User: The target is H/ACA ribonucleoprotein complex subunit 2: MANEQSAAWPIADEALSTELLDLVQQASHYRQLKKGANEATKTLNRGTSELIILAADTSPLAILLHLPLLCEDKNTPYVYVPSKVALGRACGVSRAVIAASITTNEASDLTAQIRNIKLKVERLMI
The starting minibinder is: SLEAREKRRYLNILMAATEKFIKDIPSAPLEQKKKNVALVEFNTNFLKKYADDPIVARAIAKFEVEGGVKKKEVEAEQ

Computed backbone of the complex, before any changes:
């Protein structure tokens, strides 16, 4: 049996998950969000991703595991939230979303919030 | 480093999952067979980025042969 459940690391606690979902919702408003595993992959390959958010309840988890690998190669922080349904709602869609990418915009009002959350995620990855 | 250890862990899990996707094809409904074929092709191509690791290179070769056979069988079933 694959050791798939342990691959959902790092997982955000409740407080950080709420903060991440709030950031996702704001990033959607500012058009700094790409949703879906394919779009997230594109942002990583292009070098335009600041942070990757993944859903730990994705089944099978293996369908998104190329994203942590790519994040490690690109030195981009990534973190799991518990619920793909909650991530979908934060993205502004009625369907579950298993992956989302917060994209780079140097002129954005979100820059300070993105930086602060990236630091919190990076501490989890120690 | 910690990042290198996590990279190895994720590669091992991805290779194991790809093998399972292949093994599950014969017993799956046709729509799931098609999804598994696509997942195997995607994962196999993605793994090529890490082909300098001999374990990964061996897995890629295995998946190309076994996945290719299953793909042709699924196409004939459609």
């Amino acid at each position: 049996m694959a050791n798939e459940q342990s691959a959902a690391w790092p997982i955000a606690d409740e407080a950080l998950s709420t903060e991440l979902l709030d950031l996702v919702q704001q990033a959607s408003h500012y058009r700094q969000l790409k949703k879906g595993a394919n779009e997230a992959t594109k942002t990583l390959n292009r070098g335009t991703s600041e942070l990757i958010i993944l859903a730990a309840d994705t089944s099978p988890l293996a369908i998104l595991l190329h994203l942590p690998l790519l994040c490690e190669d690109k030195n981009t922080p990534y973190v799991y939230v518990p619920s793909k349904v909650a991530l979908g709602r934060a993205c502004g869609v009625s369907r579950a979303v298993i992956a989302a990418s917060i994209t780079t915009n140097e002129a954005s009002d979100l820059t300070a919030q993105i930086r602060n959350i990236k630091l919190k995620v990076e501490r989890l990855m120690i | 480093s910690l990042e290198a250890r996590e990279k190895r862990r994720y590669l091992n899990i991805l290779m194991a999952a790809t093998e399972k996707f292949i093994k599950d094809i014969p017993s799956a409904p046709l729509e799931q067979k098609k999804k598994n074929v696509a997942l195997v092709e995607f994962n196999t191509n993605f793994l090529k980025k890490y082909a300098d690791d001999p374990i990964v290179a061996r897995a890629i070769a295995k998946f190309e042969v076994e996945g290719g056979v299953k793909k042709k069988e699924v196409e004939a079933e459609q």
How does it sit on the target?

Reply: Two binder helices share the interface. On the first, Y10, L11 and I13 cover a nonpolar patch around target L65, P68 and L69. On the second, L39, F42 and F46 lie along target I63, H66 and L69. Binder K7 and Y50 both reach target D73. Every structure and binding outcome here is a computed prediction, with no measurement behind it.

User: What does I13→N do in the first helix?

Reply: Binder I13 rests against target A7 and L65. Predicted binding is weaker with asparagine, so the start remains the baseline. No reliable placement emerges for this candidate, though a polar amide may suit those nonpolar neighbours poorly.

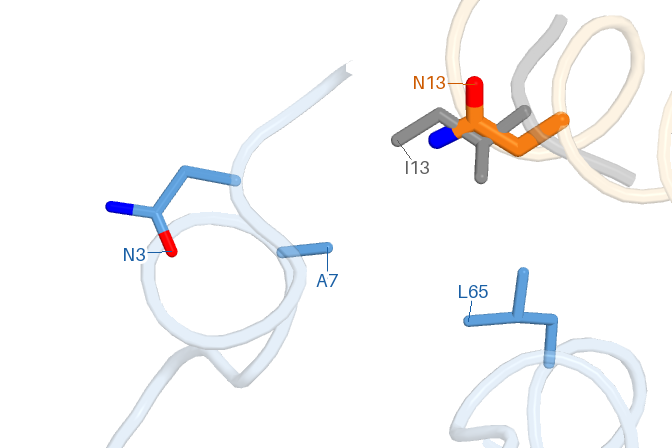
I13→N beside target N3, A7 and L65, with the old side chain gray, the new one orange and target residues blue. Each close-up shows one of several predicted models, with close polar atoms joined by dashes; only those that persist from model to model count as bonds in the text.

User: And Y10→L?

Reply: Binder Y10 hydrogen-bonds to the backbone of target A7 and W9 and contacts A7, L65, P68 and L69. Leucine gives stronger predicted binding and enters the baseline. It keeps only the L69 contact, so the contacts don't explain the gain; perhaps a smaller side chain fits more easily.

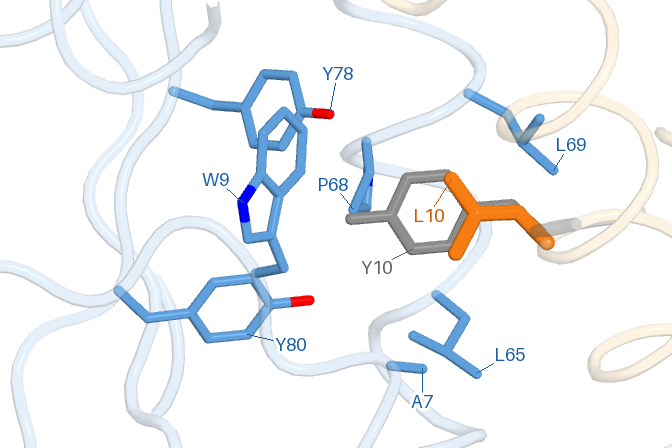
Y10→L among target A7, W9, L65, P68 and L69.

User: What about I13→N with L10 in place?

Reply: Here binder I13 leans on target L65. Predicted binding is essentially unchanged, and isoleucine stays. Asparagine only grazes target A7 and L65, suggesting that the need for isoleucine depends on what occupies position 10.

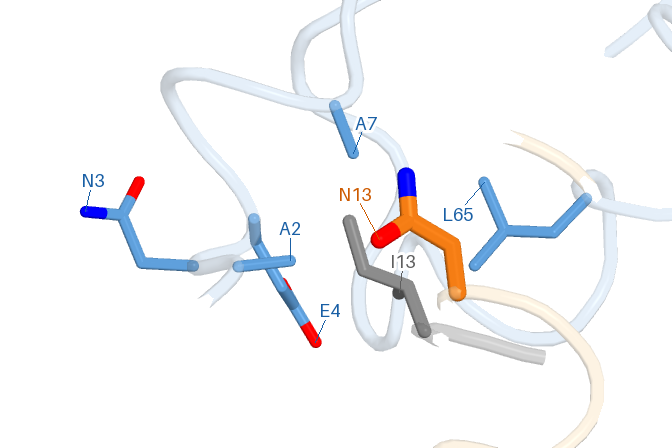
I13→N near target A7 and L65.

User: How does L11→H fare?

Reply: Binder L11 meets target L69, leucine against leucine. With histidine, predicted binding is much weaker, and the baseline stands. The modelled complex is too uncertain to read, but a polar ring plausibly spoils the hydrophobic match.

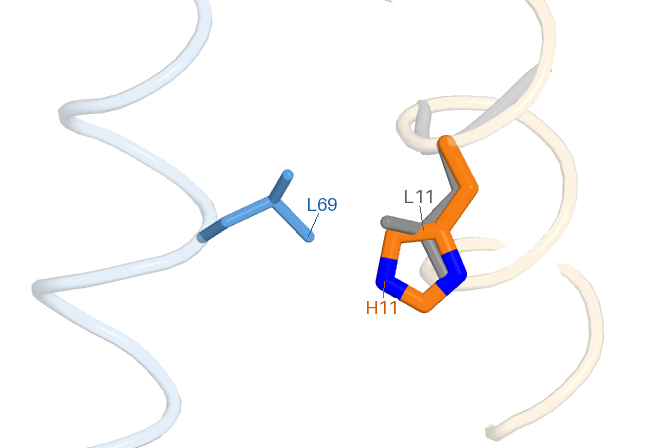
L11→H next to target L69.

User: What happens with E6→R?

Reply: Binder E6, early in the first helix, has no consistent partner. The replacement makes predicted binding stronger and is carried forward. Arginine lies against target W9, forms a salt bridge with E72 and hydrogen-bonds to the M125 backbone, while binder L2 loses its hold on W9 and E72. A long, positive side chain seems to suit this acidic spot.

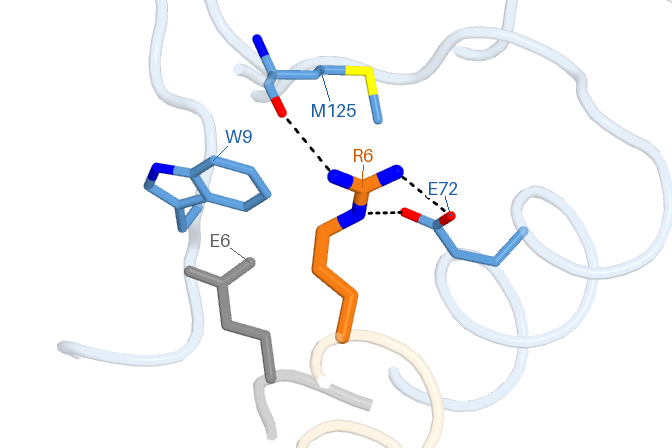
E6→R with target W9, E72 and M125.

User: And L10→F?

Reply: Binder L10 now touches target P68 and L69. This candidate has weaker predicted binding, so leucine remains. Phenylalanine touches the same pair, but binder R6 loses its bond to target M125. Both aromatic residues trail leucine here, which hints that a ring is too bulky.

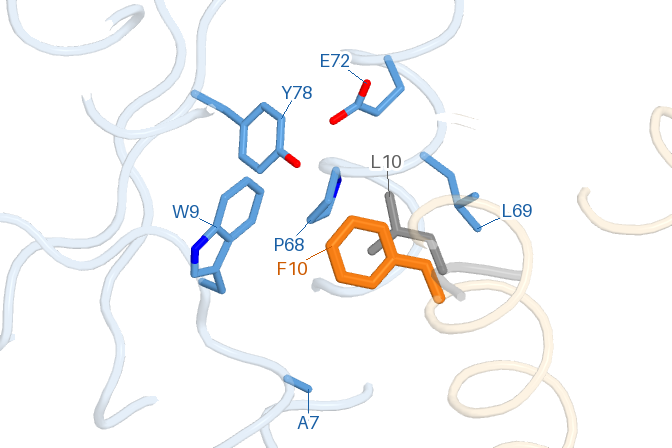
L10→F near target W9, P68, L69 and E72.

User: Does N12→Y change anything?

Reply: Binder N12, in the first helix, makes no lasting target contact. Predicted binding stays about level, and the baseline is kept. Tyrosine finds no steady partner either, so the position probably lies outside the interface.

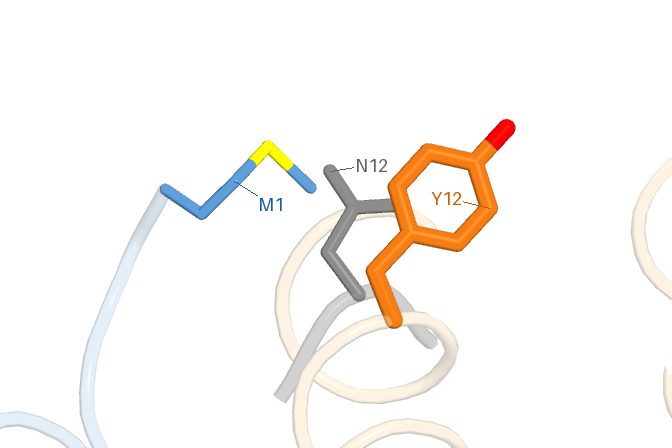
N12→Y with target M1.

User: What about E3→A?

Reply: Binder E3, near the start of the first helix, sits close to the likewise negative target E72. Predicted binding comes out stronger, making this the baseline. Alanine hardly reaches E72, so relief of charge repulsion is the likely benefit.

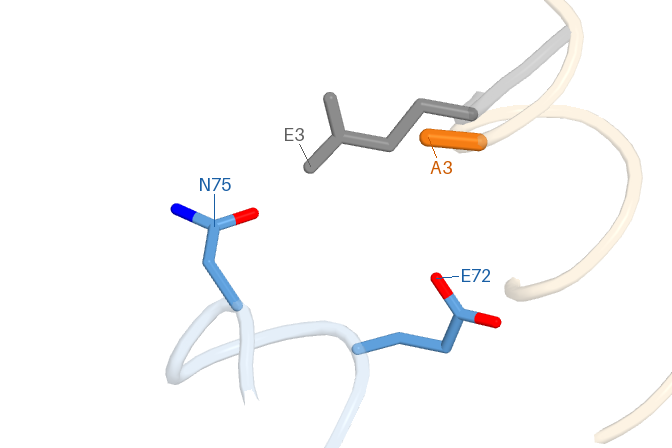
E3→A beside target E72 and N75.

User: And L14→V, further along that helix?

Reply: Binder L14 lightly brushes target A62, L65, H66 and L69. Valine leaves predicted binding weaker and is dropped. It does settle against L65, so the contacts offer no clear cause; its branching near the backbone may suit a helix less well.

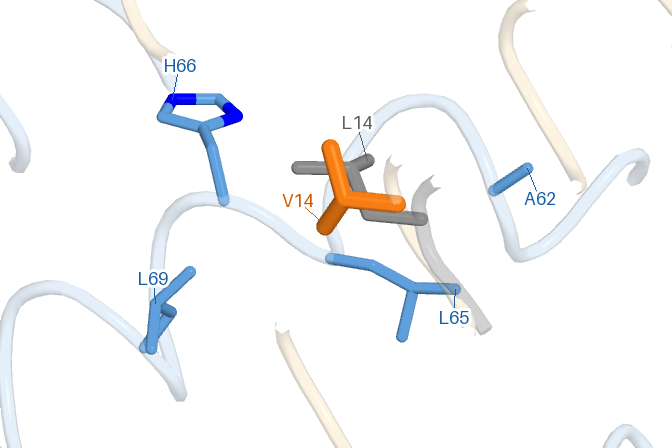
L14→V among target A62, L65, H66 and L69.

User: What does R6→Y do?

Reply: Binder R6 engages target W9, E72 and the M125 backbone. Predicted binding is weaker, so arginine stays. Tyrosine contacts W9 and hydrogen-bonds to its backbone, which apparently cannot make up for the lost salt bridge and M125 bond.

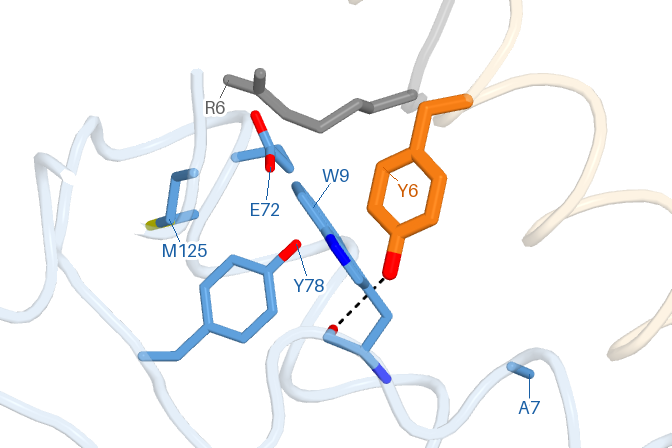
R6→Y near target W9, E72 and M125.

User: And next door, K7→Y?

Reply: Binder K7 runs along target L69 and E72 and forms a salt bridge with D73. The candidate shows far weaker predicted binding and is set aside. Tyrosine keeps those neighbours and hydrogen-bonds to D73, so the positive charge is probably what matters beside these two acidic residues.

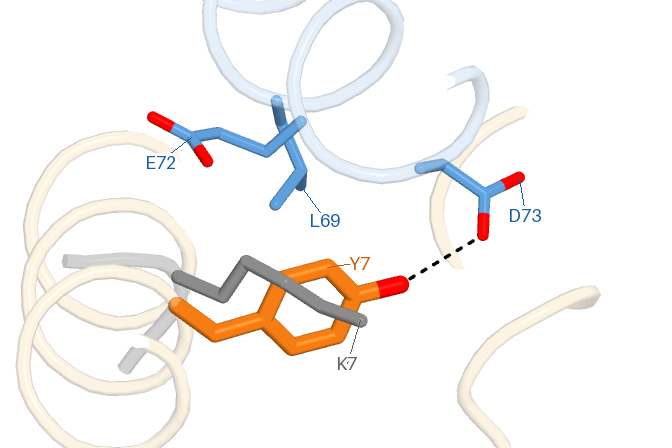
K7→Y with target L69, E72 and D73.

User: In the second helix, how does F46→Y fare?

Reply: Binder F46 nestles against target H66, L69 and L70. Adding the hydroxyl makes predicted binding weaker, and the baseline holds. Tyrosine bonds to the H66 backbone but loses L70, while binder K7 slips off L69. The nonpolar fit appears more valuable than the new hydrogen bond.

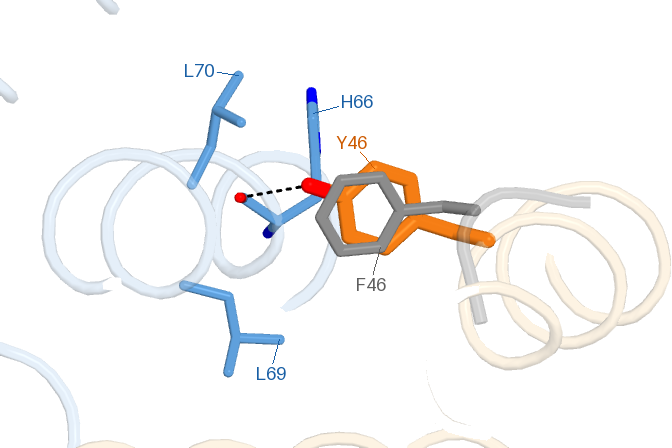
F46→Y beside target H66, L69 and L70.

User: What about A17→W?

Reply: Binder A17, in the first helix, just reaches target A62. Predicted binding is weaker with tryptophan, so alanine is retained. The large ring contacts target E4, P60 and A62. Those added contacts don't explain the loss, though crowding is possible.

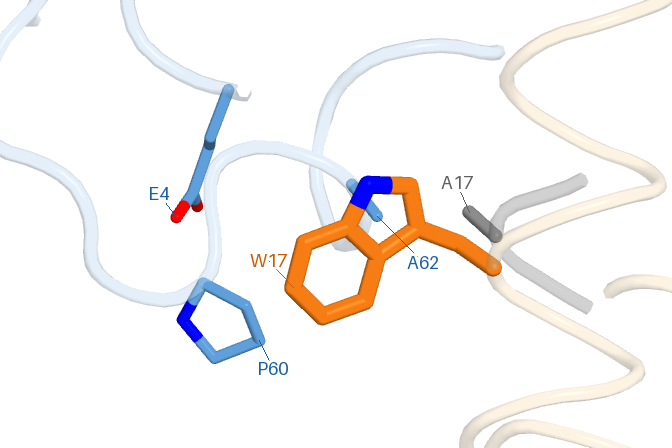
A17→W near target E4, P60 and A62.

User: And Y50→Q?

Reply: From the second helix, binder Y50 lies against target L69 and D73 and hydrogen-bonds to D73. Predicted binding becomes much weaker, and tyrosine stays. Glutamine merely skims target L70 and D73, probably lacking both the reach for that bond and the ring's broad surface.

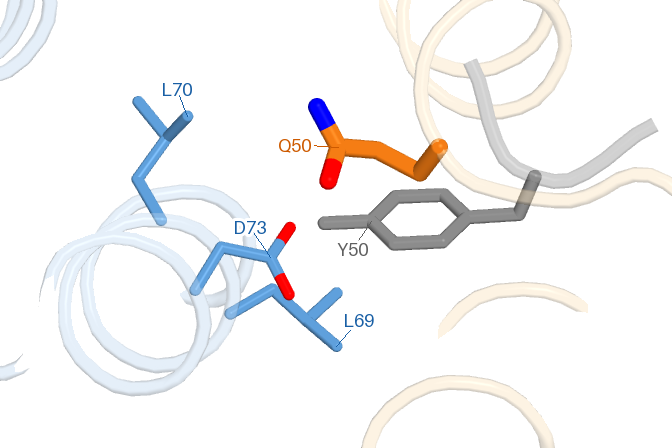
Y50→Q with target L69, L70 and D73.

User: What comes of F42→K?

Reply: Binder F42, also in the second helix, rests on target H66. Predicted binding is about the same, so the baseline keeps phenylalanine. Lysine hydrogen-bonds to H66 and the backbone of target I63, which may offset the lost ring contact.

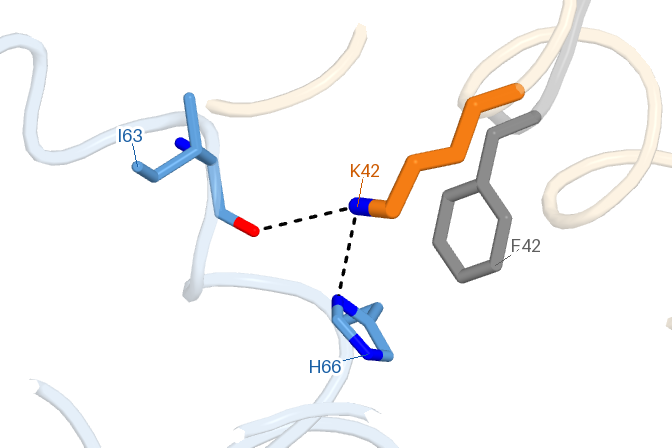
F42→K beside target I63 and H66.

User: How about F46→L?

Reply: The ring of binder F46 spans target H66, L69 and L70. Leucine yields weaker predicted binding and is not kept. Like tyrosine, it retains H66 and L69, misses L70 and costs binder K7 its L69 contact. Shape seems to matter here as well as hydrophobicity.

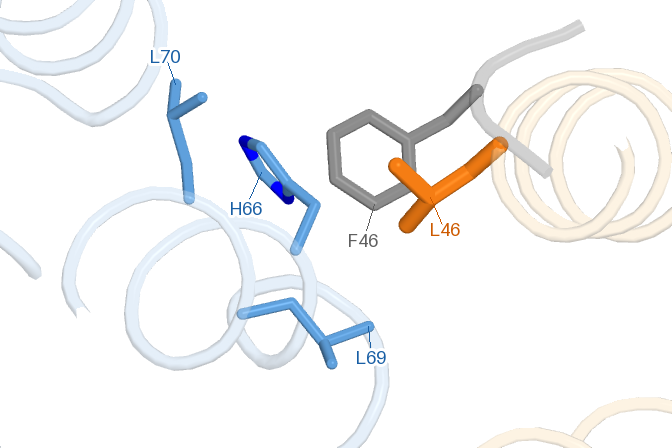
F46→L among target H66, L69 and L70.

User: And Y50→R?

Reply: Binder Y50 offers its ring to target L69 and its hydroxyl to D73. With arginine, predicted binding is weaker, leaving the baseline as it is. A salt bridge to D73 forms, but the L69 contact goes, suggesting that a partner for D73 does only part of the job.

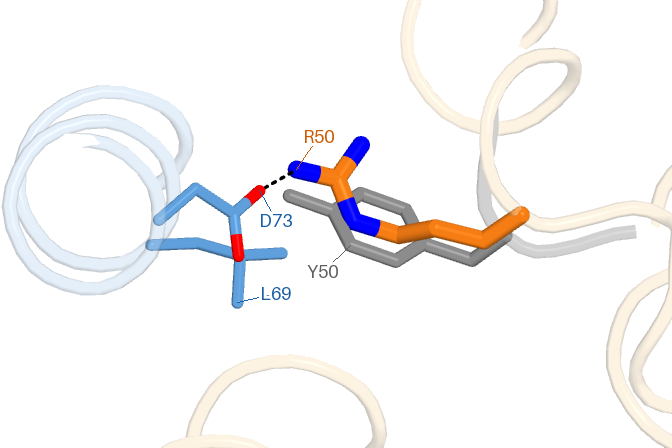
Y50→R next to target L69 and D73.

User: What does F21→T do?

Reply: Binder F21, late in the first helix, contacts target P60 and A62. Predicted binding is stronger, and threonine joins the baseline. It scarcely meets A62, but binder R9, I13 and L14 gain contacts with target W9, L65 and L69 respectively, while binder K7 loses its contacts with L69 and E72. Removing the ring may let the helix settle differently.

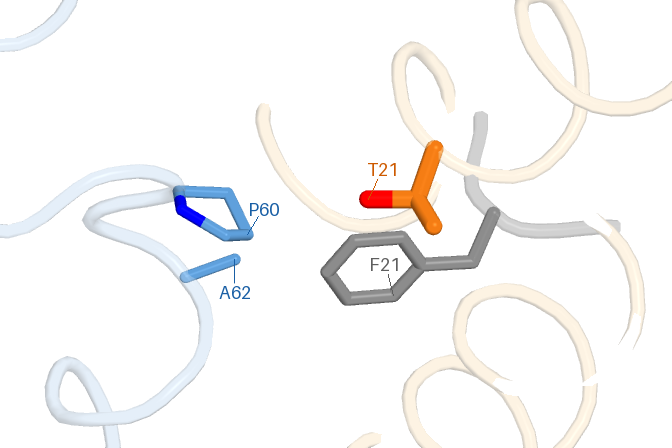
F21→T near target P60 and A62.

User: And N43→Y?

Reply: Binder N43, in the second helix, hydrogen-bonds to the backbone of target A62. The replacement gives weaker predicted binding, so asparagine remains. Tyrosine bonds to the backbone of target A62, I63 and L65 and lies against A62 and H66, while binder R9 loses target W9. The cause is unclear, though the added bulk might shift the binder.

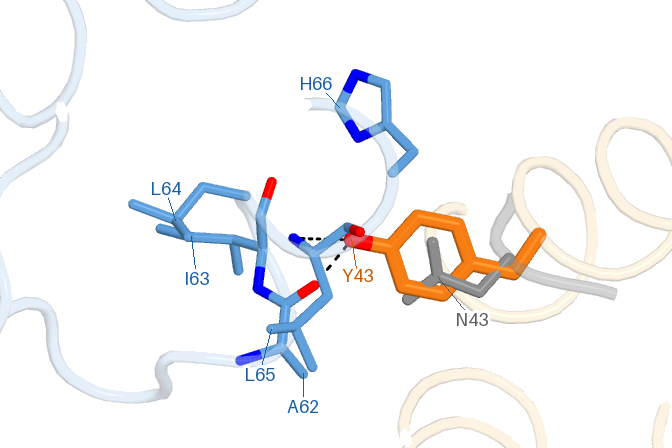
N43→Y among target A62, I63, L65 and H66.

User: Which design is best overall, and what does this target want?

Reply: The best carries E3→A/E6→R/Y10→L/F21→T, with a confidently modelled interface and much stronger predicted binding than the start. Its sequence is: SLAARRKRRLLNILMAATEKTIKDIPSAPLEQKKKNVALVEFNTNFLKKYADDPIVARAIAKFEVEGGVKKKEVEAEQ

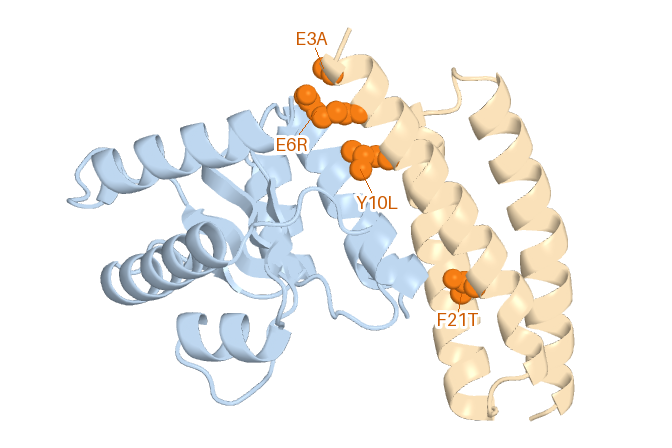
The whole complex, with the target pale blue, the binder pale orange and side chains that differ from the start as orange spheres.

The predictions favor a hydrophobic centre around target L69, with leucines at binder positions 10, 11 and 14 and phenylalanine at 46. Beside it, they favor positive binder residues, R6 and K7, facing target E72 and D73, and a neutral residue such as alanine at position 3. Binder Y50 links the two regions with its ring and hydroxyl, while the compact N43 bonds to the target backbone.

The largest predicted losses come from removing the charge at binder position 7, placing histidine at 11 or using glutamine at 50. The predictions also disfavor the aromatic residues tried at 6, 10, 17, 21 and 43, even where they add contacts. Position 12 tolerates tyrosine, 42 tolerates lysine, and 13 tolerates asparagine once binder L10 is present.